Q: Which surface does this minibinder cover? The target is a peptidase M10 metallopeptidase domain-containing protein from an Acidobacteriota bacterium, possibly just one domain of it.

Target sequence: MTLGAGRAEADGKAVIGQVRLYSPYATTVDRALKGARQRLARPGCQRVFSDFHDAAGRPLQEELERMGATGEEFLGELLFYDGSEGDRCLRGATLAYTFPGSRVVFVCAAEFARSARHDPFLTEAALIHESLHSLGLGENPPTSAAITARVMSRCRQ

Starting binder: RRRRRRFGLNEDWSPDQRSQAIAFLLNLIRAIARRGEEDEEEDEEERRAVFEELMAFIEKFFGGMPEFEEVEKKLRKLSASQIREVFRVLQVM

A model of the two together, with the target as the first chain:
């Protein structure tokens, strides 16, 4: 899989084939992904990629620039799989998770769908949050809660 | 301070990182299997070849771990196209 511009070469801003969950949940995740990308089209929300740093101490925005991609385009290149049987989802509090540097995001499908009905912004923020990890943001520090709070602060508009 | 690596297979992972990675791989296999695509490739020889290729690739990172046997068992149940999807995801990063 080619990063950034390679994903876009067929369709421009492609979102196609990203959501690989079982059918009843795929529409919900796709809708949240579109909403999250709309938020990332706004300069205020885009600033979140400069708020966090990878393990080398470089702002995540620099990684995006190295790829030749915006945060919106990068989010559009992630792959979303069903994580419902994983331990992280079985606790019932997690919407999605990934590992630092991974382009795969696992979605806790039932919890995600429920939250999408009541707080669509929270599901959009969760996807943006995971994209930060995919760019190399680690954990401890910062805490997951701190990451979410900053995403919501930047991207609420 | 310890650096976080991006997802991708790494022979130098700590035991904790390796455990997280194999759990991630198992979740990926489960997710791909559950999608239930039209999955029976006609060509069993092709399926076996791609299975052996993937197994050889991941054995360098996970061989000897107790979870590796479960990975093998689950991969044996996948179609050739599903195995290629797992392989593509693991390599493309």

A: It covers a largely aromatic and hydrophobic patch formed by the target's strand residues Y81, V104 and F106 and loop residues Y97 and F99, bordered by the charged R20, D82 and E85. Binder helix 1 makes most of the contacts, with helix 4 alongside. Every structure and outcome here is computed, and none is measured. Each variant is compared with the reference, the best design up to that point.

Q: True or false: the binder substitution R1S favors binding.

A: False; predicted binding is about the same. Neither arginine nor serine at the tip of the binder's opening loop keeps a steady hold on the target, so the lost charge seems to matter little.

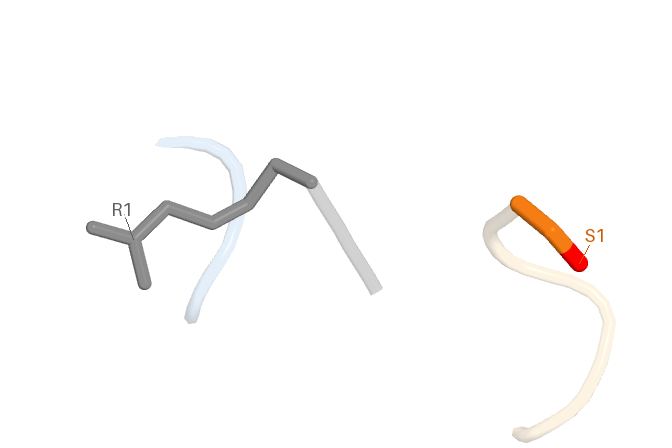
R1S, with the old binder laid onto the new pose, the old side chain gray and the new one orange; target residues, blue in these close-ups, are too distant to appear. Here and below, any dashes link polar atoms that lie close in one sampled model; some don't hold up in repeat predictions, and the text doesn't count them.

Q: Does L28N gain or lose affinity?

A: It loses a great deal of predicted affinity. L28 in helix 1 rests against the target's Y81, whereas the asparagine variant cannot be placed reliably on the target. A polar amide is probably a poor replacement for leucine beside that aromatic ring.

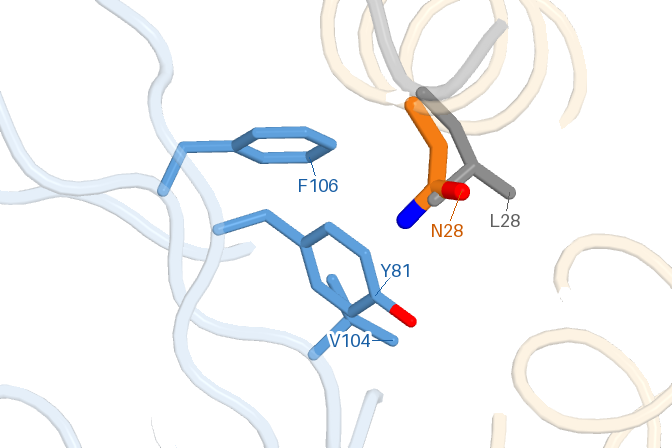
L28N with target residues Y81, V104 and F106.

Q: Could E37D strengthen binding?

A: No, it likely stays level. This loop position has no lasting target contact with either acid. The binder shifts and its F24 reaches the target's T98, without a clear predicted benefit.

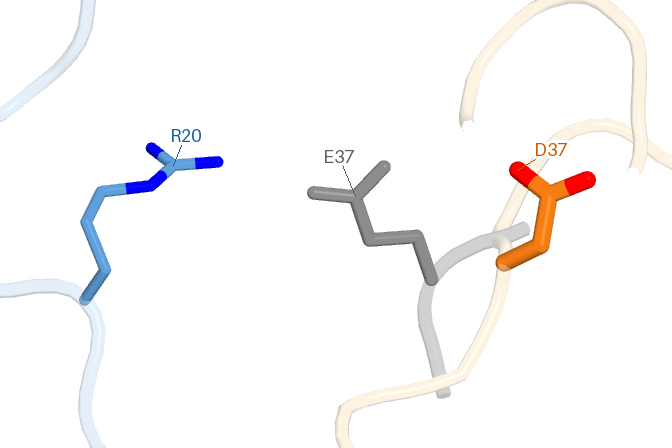
E37D with the target's R20.

Q: True or false: R30E helps binding.

A: False; the prediction hardly changes. R30 in helix 1 only grazes the target's E85, and glutamate makes no steady contact. The pose moves and binder R34 loses its salt bridge to that same E85, which suggests this pairing is dispensable.

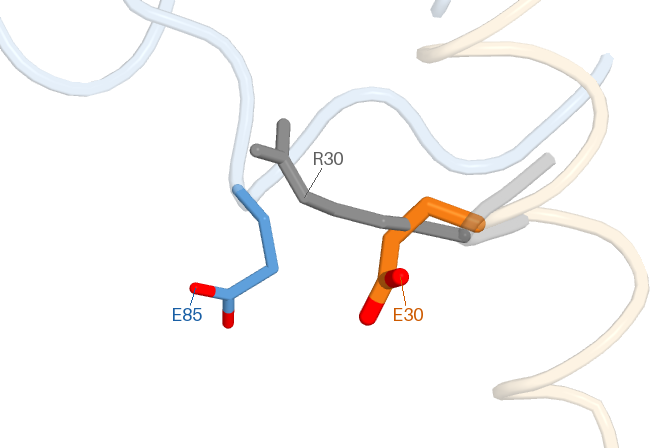
R30E with the target's E85.

Q: What happens to affinity with E42D?

A: It is predicted to be conserved. The substitution shortens a loop side chain while keeping its charge, and neither version engages the target.

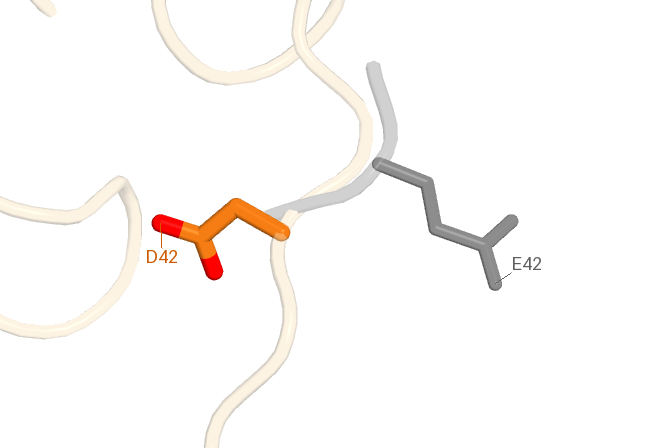
E42D, with no target residue near enough to draw.

Q: Could M93L improve binding?

A: No, computed binding stays about level. The binder's terminal methionine brushes the target's V104, while leucine lies against the target's S102 in a shifted pose. One hydrophobic residue appears to serve about as well as the other.

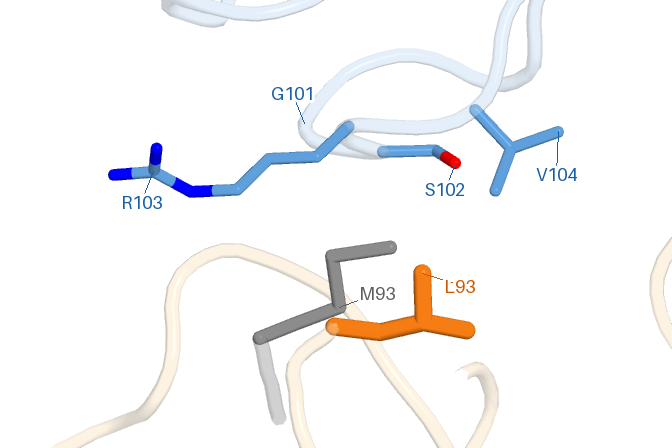
M93L with target residues G101, S102, R103 and V104.

Q: True or false: E85D, in the binder, favors binding.

A: False; it is predicted to weaken binding. The binder's E85, in helix 4, forms a salt bridge with the target's R20 and both hydrogen-bonds to and leans on the target's Y81. With aspartate, no dependable pose emerges. The charge is unchanged, so glutamate's extra methylene probably supplies necessary reach.

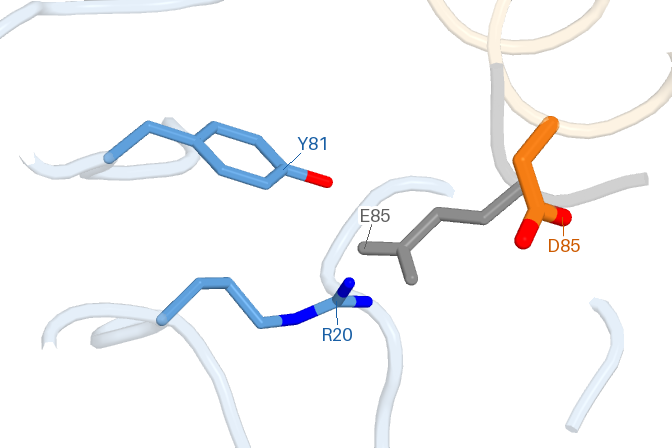
Binder E85D with target residues R20 and Y81.

Q: Does R35E gain or lose affinity?

A: It loses predicted affinity. R35 in helix 1 lies against the target's R20 and L21, despite sharing R20's positive charge. Glutamate forms a salt bridge with R20, but the packing is lost and the pose shifts. The long arginine's fit may be worth more than the charge pairing.

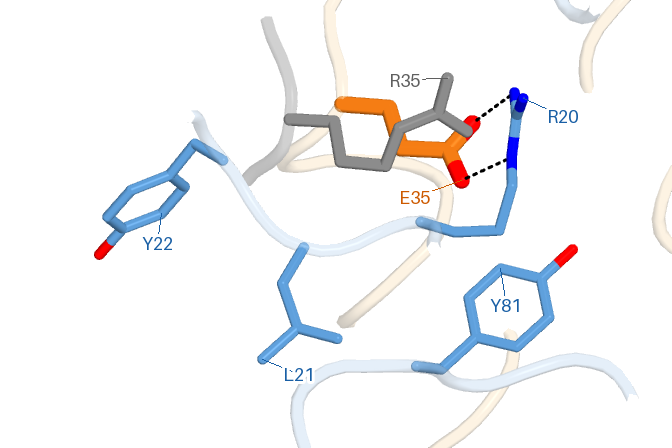
R35E with target residues R20, L21, Y22 and Y81.

Q: Could R6K boost binding?

A: No, it is expected to stay level. Both basic side chains lack a steady target contact from this loop position. The pose moves, but the starting design remains the reference.

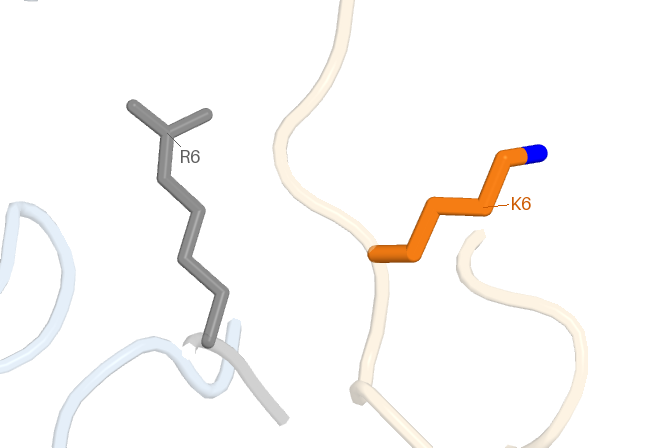
R6K, with the old binder laid onto the new pose and no target residue close enough to show.

Q: True or false: V89T favors binding.

A: True; predicted binding improves, and this variant becomes the reference. V89 in helix 4 sits against the target's Y81. Threonine, similar in size and branching, keeps that contact and adds a hydrogen bond to the tyrosine, which plausibly explains the gain. The pose also shifts, bringing binder F24 against the target's T98, though that contact accompanies E37D without benefit.

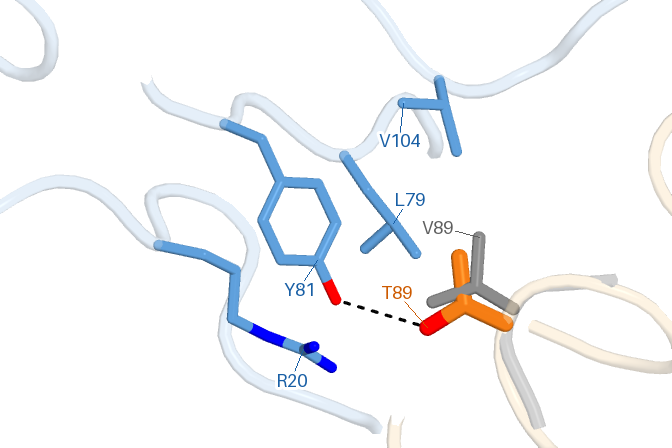
V89T, with the old binder laid onto the new pose, beside target residues R20, L79, Y81 and V104.

Q: How does A31R affect affinity, compared with this reference?

A: Predicted affinity falls sharply. A31 in helix 1 nestles against the target's Y81 and D82, and the arginine variant has no trustworthy bound arrangement. Although arginine could in principle pair with D82, there is probably too little room where the helix approaches so closely.

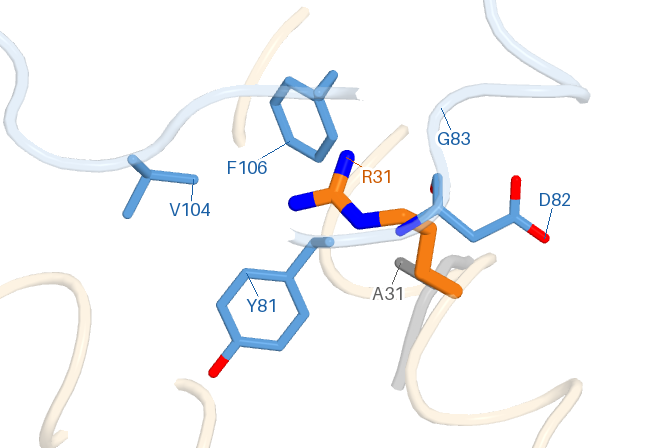
The A31R variant laid onto the earlier design's pose, with target residues Y81, D82, G83, V104 and F106.

Q: Could R30K strengthen binding?

A: No, it likely stays level. In the current reference, R30 rests on the target's E85, which lysine only skims. Binder R34 also stops packing against that glutamate, while binder R35 picks up the target's Y22. Together with R30E, this suggests that position 30 tolerates either charge.

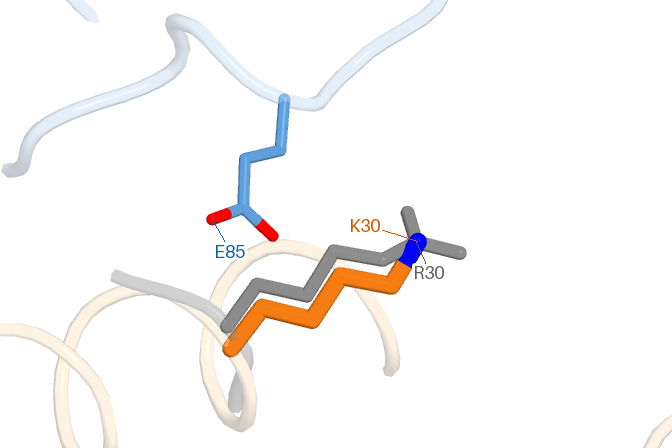
R30K with the target's E85.

Q: True or false: R35D favors binding.

A: False; modelled binding weakens. Here R35 lies against the target's L21, while the short aspartate holds no steady contact. Binder R34 also loses its packing with the target's E85. Both acids tried at position 35 give up arginine's packing, which may be why both fare worse.

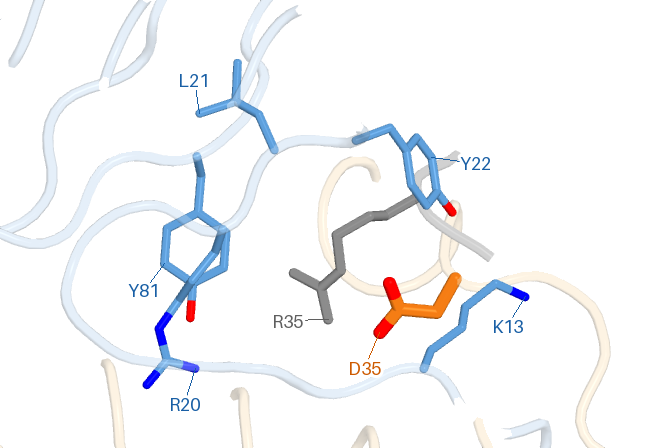
R35D with target residues K13, R20, L21, Y22 and Y81.

Q: Does V92Y gain or lose affinity?

A: It gains predicted affinity and becomes the reference, keeping V89T. V92 in helix 4 has no steady target contact, but tyrosine reaches the target's L79 and R103. In the shifted pose, its backbone hydrogen-bonds to the backbone of R103, and binder Q91 gains a backbone hydrogen bond to that residue too. The larger ring probably covers unused surface and helps settle this end of the helix.

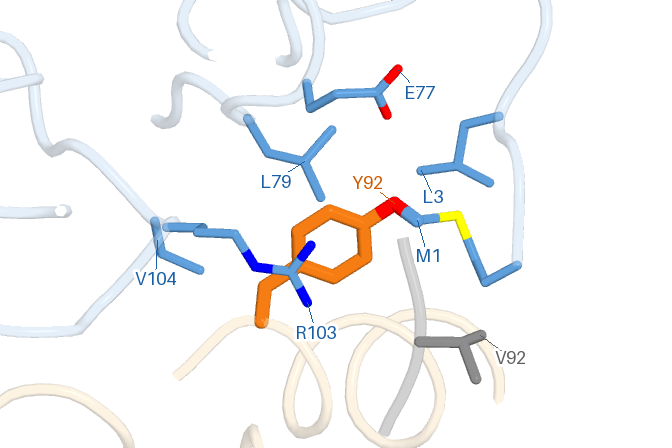
V92Y, with the old binder laid onto the new pose, beside target residues M1, L3, E77, L79, R103 and V104.

Q: Could F24G boost binding?

A: Yes, it likely does, and it is carried forward with V89T/V92Y. F24 in helix 1 contacts the target's Y97, T98, F99 and F106, whereas glycine just brushes F106. Meanwhile, binder L28 gains contact with the target's F106, and binder M93 with the target's F99 and V104. Removing the ring may let these neighbors seat better. That is only an inference, since glycine usually destabilizes helices and its own contacts do not explain the gain.

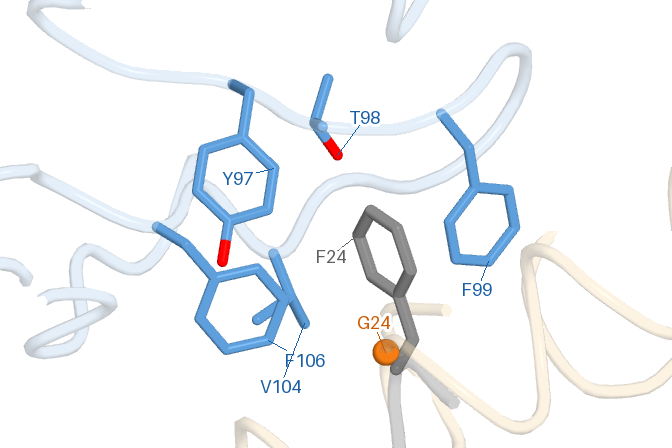
F24G with target residues Y97, T98, F99, V104 and F106.

Q: Which design comes out best overall?

A: The one carrying F24G/V89T/V92Y. It is predicted to bind far better than the starting design, with a confidently modelled interface.

Final binder: RRRRRRFGLNEDWSPDQRSQAIAGLLNLIRAIARRGEEDEEEDEEERRAVFEELMAFIEKFFGGMPEFEEVEKKLRKLSASQIREVFRTLQYM

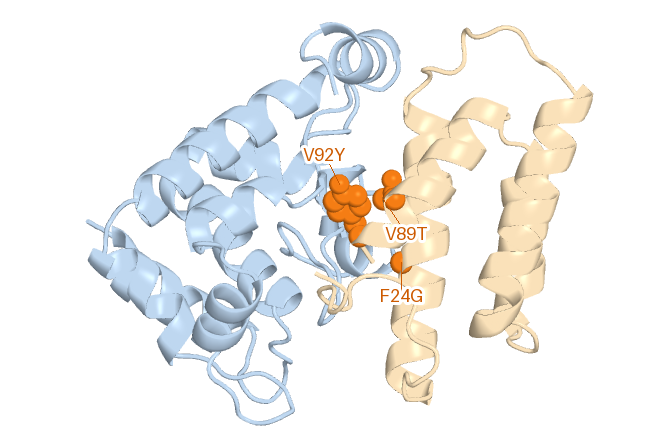
The whole final complex, with the target pale blue, the binder pale orange and the side chains that differ from the start as orange spheres.

Q: What does this target want from a binder?

A: The predictions favor a close fit around the target's Y81. On the binder, that means hydrophobic leucine at 28, small alanine at 31, full-length glutamate at 85 that also reaches the target's R20, and threonine at 89 for packing plus a hydrogen bond. They also favor arginine over an acid at 35, tyrosine at 92 against the target's L79 and R103, and, with T89 and Y92 present, glycine over phenylalanine at 24.

Other modelled contacts are untested by substitution. Binder F7 meets the target's M67, F74, G101 and R103, binder Q20 and A21 meet F99, and binder I32 meets Y81. Binder N27 hydrogen-bonds to the target's Y97, and binder R34 pairs with the target's D82 and E85.

The predictions argue against a polar amide at binder position 28, a bulky charged residue at 31, a shortened acid at 85, and either acid at 35, even one that forms a salt bridge. The substitutions tried at 1, 6, 30, 37, 42 and 93 make little predicted difference.